Client: How does a nanobody hold a site made largely of hydrocarbon and aromatic side chains, with a few acidic ones among them? The target is an adenine-specific DNA methyltransferase from Enterobacterales, possibly just one domain.

Target: MRYPGGKGKCYQRLINLMPKHDTYIETHLGGGAVMRNKLPADRNIGIDLDQQVIDLWHGIDDVSCELVRGDAIAYLSTYSYQGNELVYADPP

Starting nanobody: EVQLVESGGGLVQPGGSLRLSCAASGRTDSINFMGWYRQAPGKGRELVAGIFVSSGSTGYADSVKGRFTISRDNAKNTLYLQMNSLRPEDTAVYYCAFGEGLLISLGPGNFGYWGQGTLVTVSS

Here is the predicted structure of the unmutated complex.
């Protein structure tokens, strides 16, 4: 069962405008239209506060995506910045 | 283009309070994330608090929850950080940063706008 996410031109435009990055972090993963449709970075991290979202991704995710249940700012505050990360935030 | 200037840092005793201000000038209509960061001596820059503009929701590092409050004043185009119950480990240079579009910047680079920093020292 997929979590509903945005479709159509919106996420494609966002992907086309993204600068180069080796690590991609999506702070409000949800259905993950962007995560699922962009070319994967070397490391991909999906964050969501909702356990149901995390569970859905575990069950149907064939993308190399590390999953984190929790608050986005709390996670980012402990992240060791390397300088080539792209952090995408689309809160509900 | 956005320019950011922090103020309000200083020397304070443990248990004290300070309010940091981040004055923004320029065009801010494309800014969707506003954050406070800090860098302690010998450590990397860490995100301390953030506001997601579209939802109005806020978030905090676990180390400051309940003690720090992020807020903004749209009329003055200013971001604030109210810091209460300060501890020696809160000693750092504090930076504000604004993220453009749906992006969050974790450090100086190609994304977002950064201020020059304001020093907070918590010491007896």
């Amino acid at each position: 069962m997929r979590y509903p996410g945005g479709k159509g031109k919106c996420y494609q435009r966002l992907i086309n405008l993204m600068p180069k990055h080796d690590t991609y972090i999506e702070t409000h993963l949800g259905g993950g239209a962007v995560m699922r449709n962009k070319l994967p970075a070397d490391r991909n991290i999906g964050i969501d506060l909702d356990q149901q979202v995390i569970d859905l991704w575990h069950g149907i995710d064939d993308v190399s995506c590390e999953l984190v249940r929790g608050d986005a700012i709390a996670y980012l505050s402990t992240y060791s910045y390397q300088g080539n990360e792209l952090v995408y935030a689309d809160p509900p | 283009e956005v320019q950011l200037v922090e103020s309000g840092g200083g020397l304070v005793q443990p248990g004290g309070s300070l309010r940091l201000s981040c004055a923004a000038s320029g065009r801010t209509d494309s800014i969707n994330f506003m954050g406070w960061y800090r860098q302690a001596p010998g450590k990397g820059r860490e995100l301390v608090a953030g506001i997601f503009v579209s939802s109005g929701s806020t978030g905090y590092a676990d180390s400051v929850k309940g003690r720090f409050t992020i807020s903004r004043d749209n009329a003055k185009n200013t971001l604030y950080l109210q810091m209460n119950s300060l501890r020696p480990e809160d000693t750092a240079v504090y930076y504000c940063a604004f993220g453009e579009g749906l992006l969050i910047s974790l450090g100086p680079g190609n994304f977002g706008y950064w201020g020059q920093g304001t020093l907070v020292t918590v010491s007896s």

Consultant: It must cover the greasy surface while satisfying the polar groups it buries. All structures and outcomes here are computed, and none is confirmed by experiment. Nanobody numbering simply runs along the chain. At the start, the binder's CDR3 loop forms backbone hydrogen bonds with target Val87 and Ala89, while CDR1, CDR2 and the framework meet target Ile73.

Client: What does Glu100→Pro in CDR3 do?

Consultant: Predicted affinity falls sharply. Glu100 has no lasting contact with the target, yet the mutant cannot be placed reliably. Proline may restrict the loop's shape in this sequence, but the contacts offer no explanation.

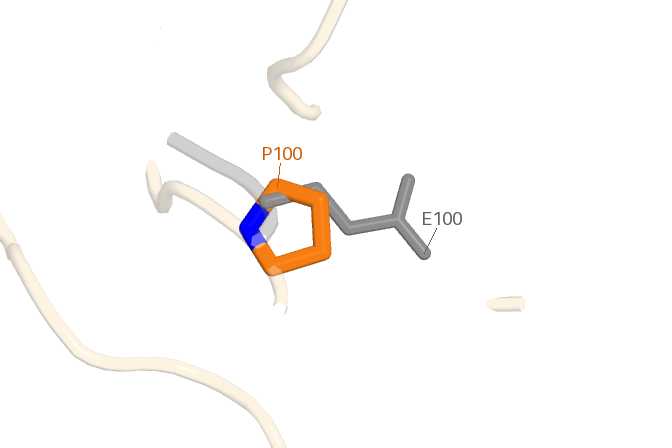
Glu100→Pro, with no target residue near enough to draw; close-ups show old side chains gray, new ones orange and target residues blue. Only one of the repeated predictions is pictured each time, with dashes for its possible hydrogen bonds; the description keeps to bonds found in a majority of the models.

Client: And Gly50→Ile in CDR2 with Pro108→Val in CDR3?

Consultant: The pair comes out behind in the prediction. Gly50 grazes target Ile73, whereas Ile50 meets target Tyr81 in a shifted pose, and Val108 loses proline's light touch on that tyrosine. CDR3 gains contacts, but binder Phe33 and Phe52 both leave target Ile73, which may be the greater cost.

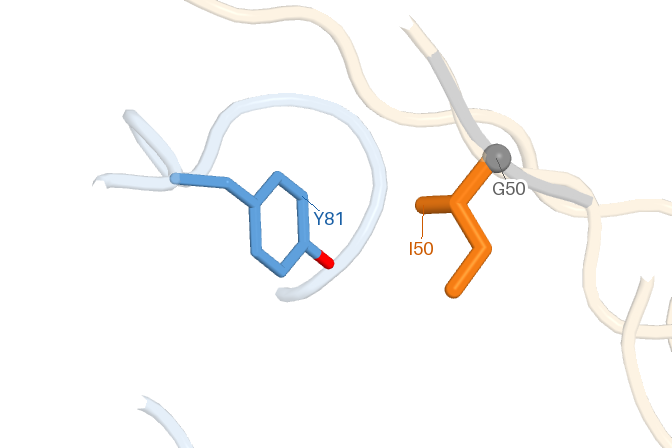
Gly50→Ile beside target Tyr81, with the old binder laid onto the new pose.

Client: What about Phe52→Lys with Leu106→Ile?

Consultant: Predicted binding is much weaker, with no dependable pose. Phe52 in CDR2 normally lies against target His28, Ile73, Ala89 and Pro91, and Leu106 in CDR3 against target Leu76, Tyr79, Tyr81 and Val87. A charge in the first patch or altered branching in the second could be responsible.

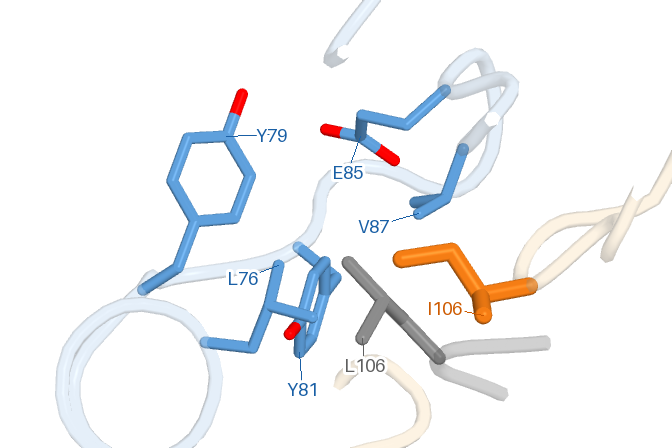
Leu106→Ile with target Leu76, Tyr79, Tyr81, Glu85 and Val87.

Client: Suppose the only substitution is Phe33→Gly, in CDR1?

Consultant: The calculation strongly disfavors it. The ring rests on target Ile73, and without it no convincing complex emerges. Glycine presumably leaves that hydrophobic side chain poorly covered.

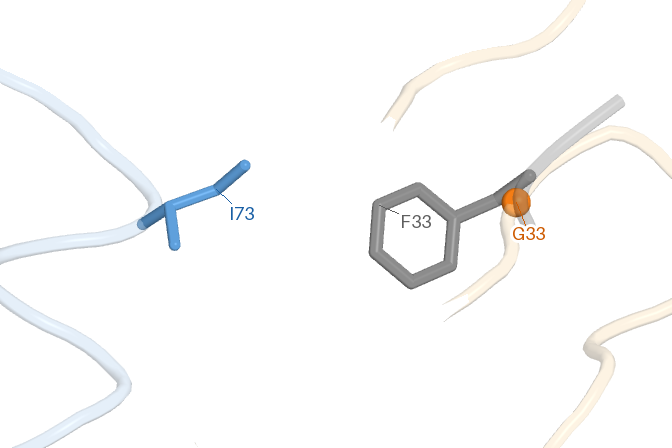
Phe33→Gly beside target Ile73.

Client: How do Glu100→Pro, Leu102→Lys, Asn110→Ser and Phe111→Leu fare together in CDR3?

Consultant: Predicted affinity rises, and this mutant becomes the working design. Lys102 gives up leucine's contact with target Leu14, but keeps those with Tyr88 and Asp90 and the backbone bond to Ala89. It also adds a salt bridge to Asp90, a plausible source of the gain.

Ser110 hydrogen-bonds to target Tyr81, where asparagine made no contact. Leu111 retains target Pro19 but loses Leu86. Pro100 stays off the target, so its earlier penalty apparently depends on context. No single substitution can take the credit.

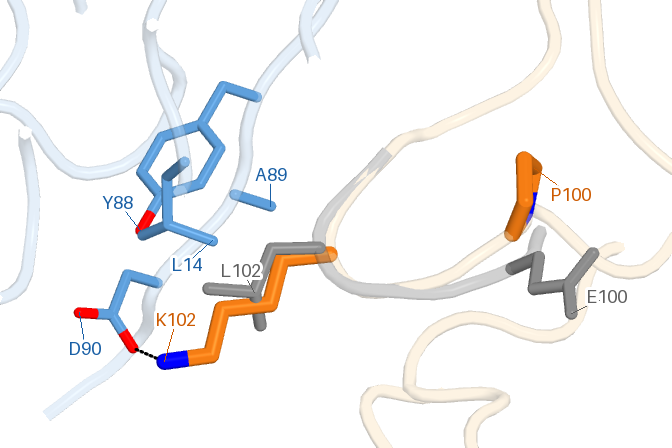
Leu102→Lys and Glu100→Pro with target Leu14, Tyr88, Ala89 and Asp90.

Client: Building on that, what of Phe52→Tyr with Gly109→Gln?

Consultant: This mutant comes out far behind in the prediction. Tyr52 keeps target His28, Ala89 and Pro91 but loses Ile73, perhaps because the hydroxyl displaces the ring. Gln109 loses glycine's faint contact with target Tyr81, and binder Ser110 no longer nestles against that residue. Either substitution could be at fault.

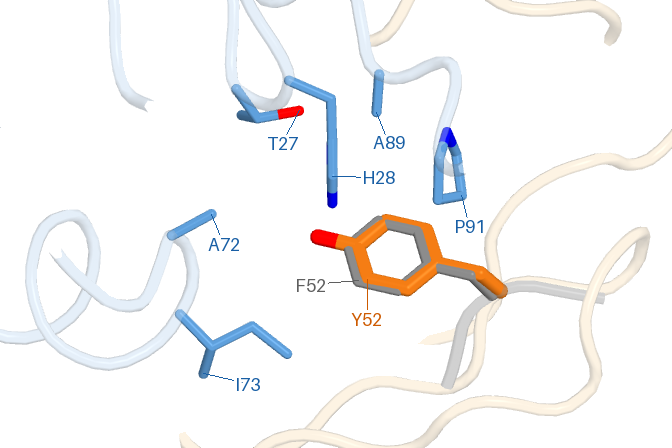
Phe52→Tyr among target Thr27, His28, Ala72, Ile73, Ala89 and Pro91.

Client: Does Asp29→Ser in CDR1 matter?

Consultant: Predicted affinity is about the same, and the working design keeps Asp29. Neither side chain engages the target. Binder Ser110 loses its hold on target Tyr81, which suggests that interaction contributes little.

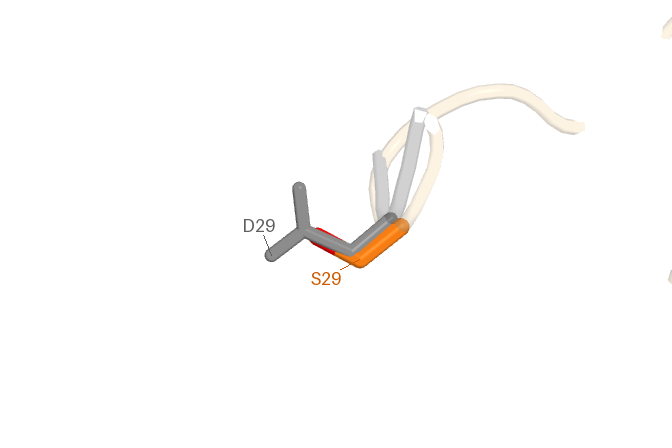
Asp29→Ser, with no target residue close enough to show.

Client: What happens with Leu106→Met and Ser110→Tyr?

Consultant: Predicted binding weakens greatly. In the working design, Leu106 touches target Leu76, Tyr79, Tyr81, Glu85 and Val87, of which methionine keeps only Tyr81 and Val87. Tyr110 loses serine's contact with target Tyr81, and binder Ile104 parts from target Leu76. Branched leucine probably fills this patch better than a linear chain.

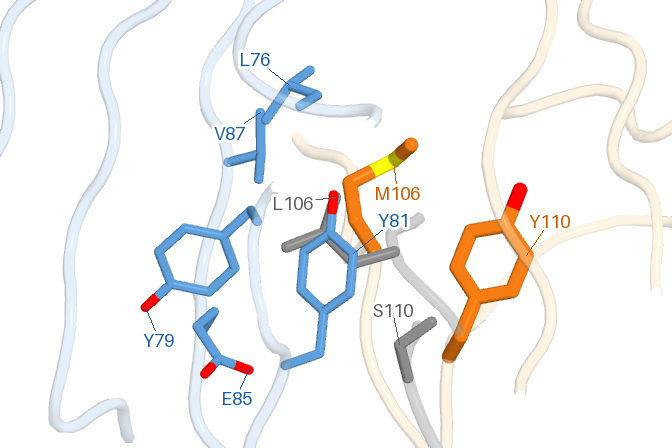
Leu106→Met and Ser110→Tyr with target Leu76, Tyr79, Tyr81, Glu85 and Val87.

Client: And Lys102→Val with Leu106→Ala?

Consultant: They are heavily disfavored by the calculation. The pose moves, and Val102 lands on target Leu76 and Val87, giving up the salt bridge to Asp90 and the backbone bond to Ala89. Ala106 holds none of leucine's contacts, and binder Ile104 loses its backbone bond to target Val87. The loop seems to slip out of register with the target's strand.

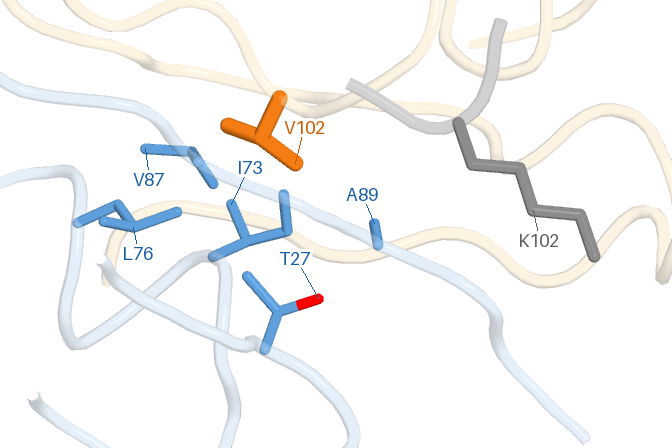
Lys102→Val with target Thr27, Ile73, Leu76, Val87 and Ala89, the old binder being laid onto the new pose.

Client: How about Phe33→Ile, Ser54→Ala, Leu106→Met and Leu111→Met?

Consultant: Predicted affinity drops steeply, and the binder's position becomes uncertain. The original residues meet target Ile73, the fringe of Pro91, the patch around Tyr81, and Pro19, respectively. Every replacement is nonpolar, so hydrophobicity alone appears insufficient, though the culprit cannot be singled out.

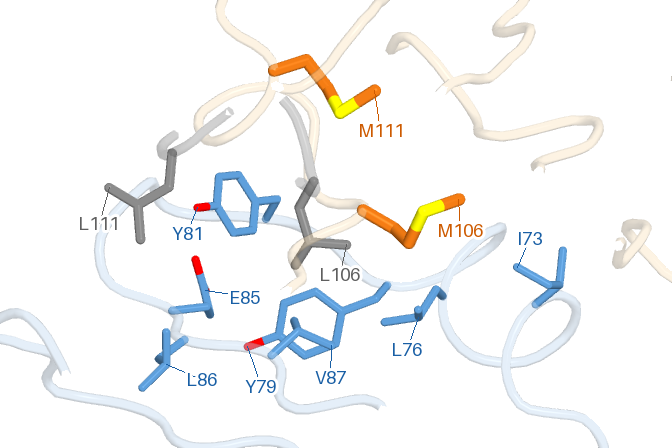
Leu106→Met and Leu111→Met with target Ile73, Leu76, Tyr79, Tyr81, Glu85, Leu86 and Val87.

Client: What about larger rings in CDR3, Ile104→Phe and Pro108→Trp?

Consultant: Predicted binding is weaker. Phe104 preserves the backbone bond to target Val87 and contact with Val87 and Ala89, but loses Leu76. Trp108 leans on target Tyr81 more than proline does, while binder Ser110 lets go of it. Binder Phe52 and Leu103 gain contacts too, so touching more of the target need not mean fitting better.

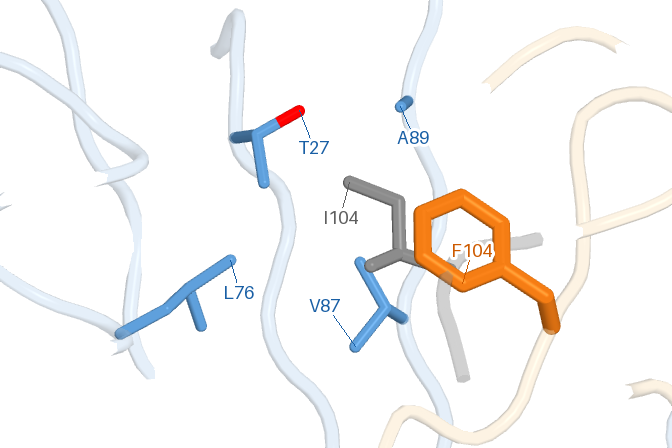
Ile104→Phe with target Thr27, Leu76, Val87 and Ala89.

Client: Consider Phe52→Met, Gly59→Glu, Gly107→Lys and Gly109→Ala.

Consultant: That mutant falls far behind in the prediction and has no trustworthy pose. It removes the ring at 52 along with glycines that skim the target: Gly59 near Asp71 and Ile73, the others near Tyr81. Crowding is possible, as is repulsion between binder Glu59 and target Asp71.

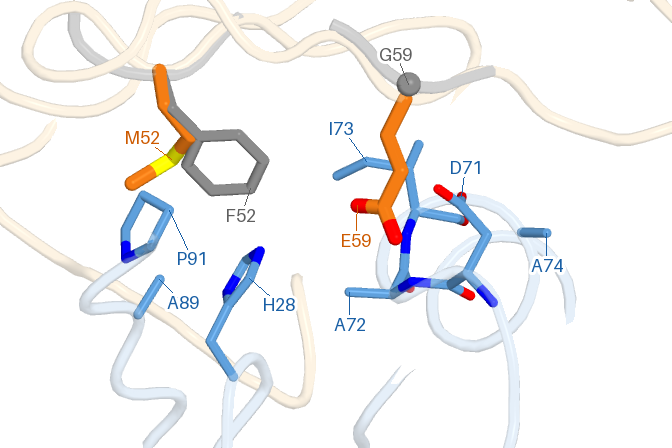
Phe52→Met and Gly59→Glu, laid onto the earlier pose, with target His28, Asp71, Ala72, Ile73, Ala74, Ala89 and Pro91.

Client: And Phe52→His, Gly59→Met, Ile104→Asp and Gly107→Phe?

Consultant: The calculation disfavors these strongly and cannot settle on a complex. Histidine makes the ring at 52 more polar, and bulky residues replace glycines close to the target. Aspartate would put a charge where isoleucine meets target Leu76, Val87 and Ala89. Any of these could contribute.

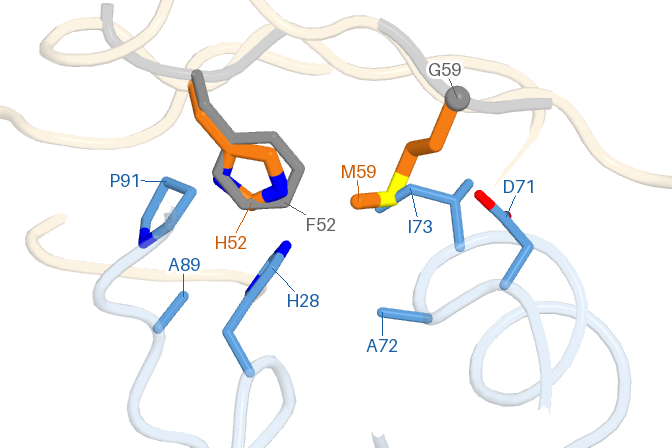
Phe52→His and Gly59→Met, laid onto the earlier pose, with target His28, Asp71, Ala72, Ile73, Ala89 and Pro91.

Client: What does Val53→Ser in CDR2 do?

Consultant: Predicted binding is essentially unchanged, and Val53 stays. Although next to binder Phe52, neither valine nor serine makes a persistent target contact, which probably explains the tolerance.

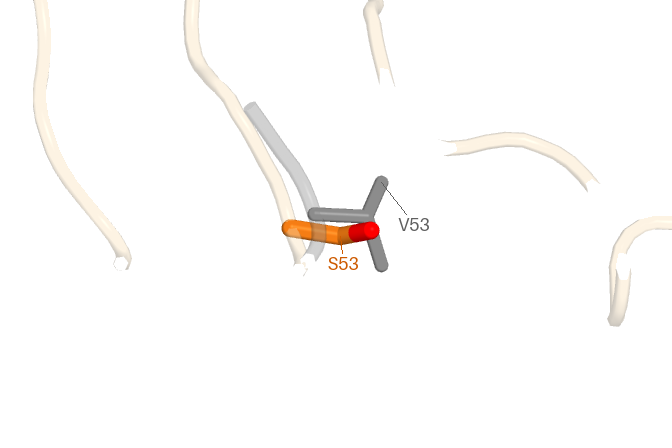
Val53→Ser, with no target residue within drawing range.

Client: What about Phe52→Thr with Ile104→Thr?

Consultant: Predicted affinity falls a long way, and no reliable pose remains. Both original side chains cover nonpolar surface around target Ala89. Threonine keeps isoleucine's branching, but it is smaller and more polar than either residue and likely covers that surface poorly.

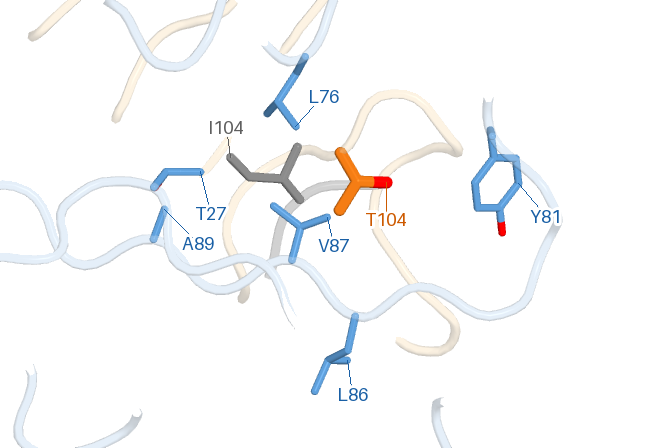
Ile104→Thr, laid onto the earlier pose, with target Thr27, Leu76, Tyr81, Leu86, Val87 and Ala89.

Client: And Asn32→Glu in CDR1?

Consultant: It comes out ahead in the prediction and joins the working design. Asparagine has no regular partner, whereas glutamate reaches target Pro91, perhaps through its extra methylene. No salt bridge appears, and the gain comes despite binder Ser110 losing target Tyr81.

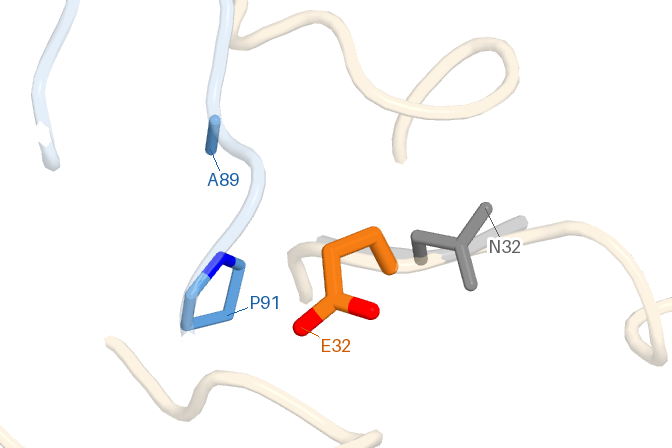
Asn32→Glu near target Ala89 and Pro91.

Client: How does Phe33→Tyr fare?

Consultant: Predicted binding is far weaker, and the pose becomes unreliable. The only addition is a hydroxyl on the ring that meets target Ile73. Since glycine also fares badly, the position seems to need a closely fitted nonpolar side chain.

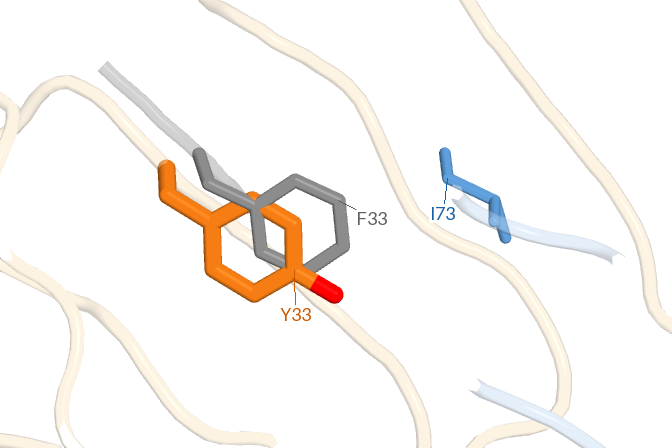
Phe33→Tyr beside target Ile73.

Client: What about Ser55→Asp in CDR2 with Gly99→Phe in CDR3?

Consultant: The calculation favors the pair, and both are kept. Asp55, like serine, only brushes target Pro91 and Pro92, and position 99 stays off the target. Elsewhere, framework Gly44 and Arg45 form hydrogen bonds with target Ser80 and Tyr81, respectively, and binder Leu103 gains target Leu14. Binder Glu32 loses target Pro91, and Ile104 loses target Leu76 and Ala89. The benefit seems indirect, and these contacts do not reveal which substitution causes it.

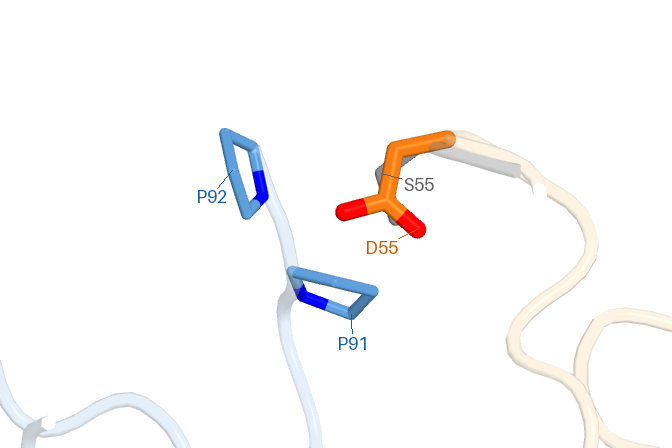
Ser55→Asp near target Pro91 and Pro92.

Client: Which design is best overall?

Consultant: The one just described, with a confidently modelled interface and much stronger predicted binding than the start. It carries Asn32→Glu, Ser55→Asp, Gly99→Phe, Glu100→Pro, Leu102→Lys, Asn110→Ser and Phe111→Leu.

Final nanobody: EVQLVESGGGLVQPGGSLRLSCAASGRTDSIEFMGWYRQAPGKGRELVAGIFVSDGSTGYADSVKGRFTISRDNAKNTLYLQMNSLRPEDTAVYYCAFFPGKLISLGPGSLGYWGQGTLVTVSS

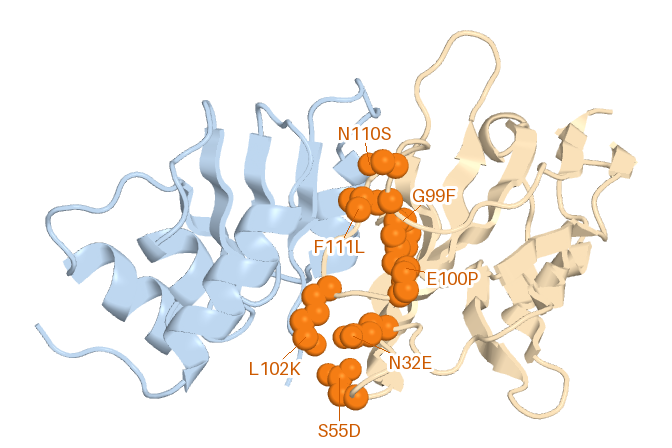
The final complex, with the target pale blue, the binder pale orange and side chains that differ from the start as orange spheres.

Client: So what does this target want from a binder?

Consultant: The predictions favor a fitted hydrophobic core, with binder Phe33, Leu47 and Phe52 around target Ile73, and Leu106 against target Leu76, Tyr79, Tyr81 and Val87. They favor a CDR3 whose backbone pairs with target Val87 and Ala89, with Lys102 reaching target Asp90 and aliphatic side chains at 103 and 104. At the rim, acidic residues at binder 32 and 55 are accommodated, and serine is tolerated at 29 and 53.

They disfavor removing or hydroxylating the ring at 33, the clearest single-position lesson. Replacing Phe52, Ile104 or Leu106, or enlarging the binder's glycines at 50, 59, 107 and 109, also looks best avoided, although that evidence comes only from combined substitutions.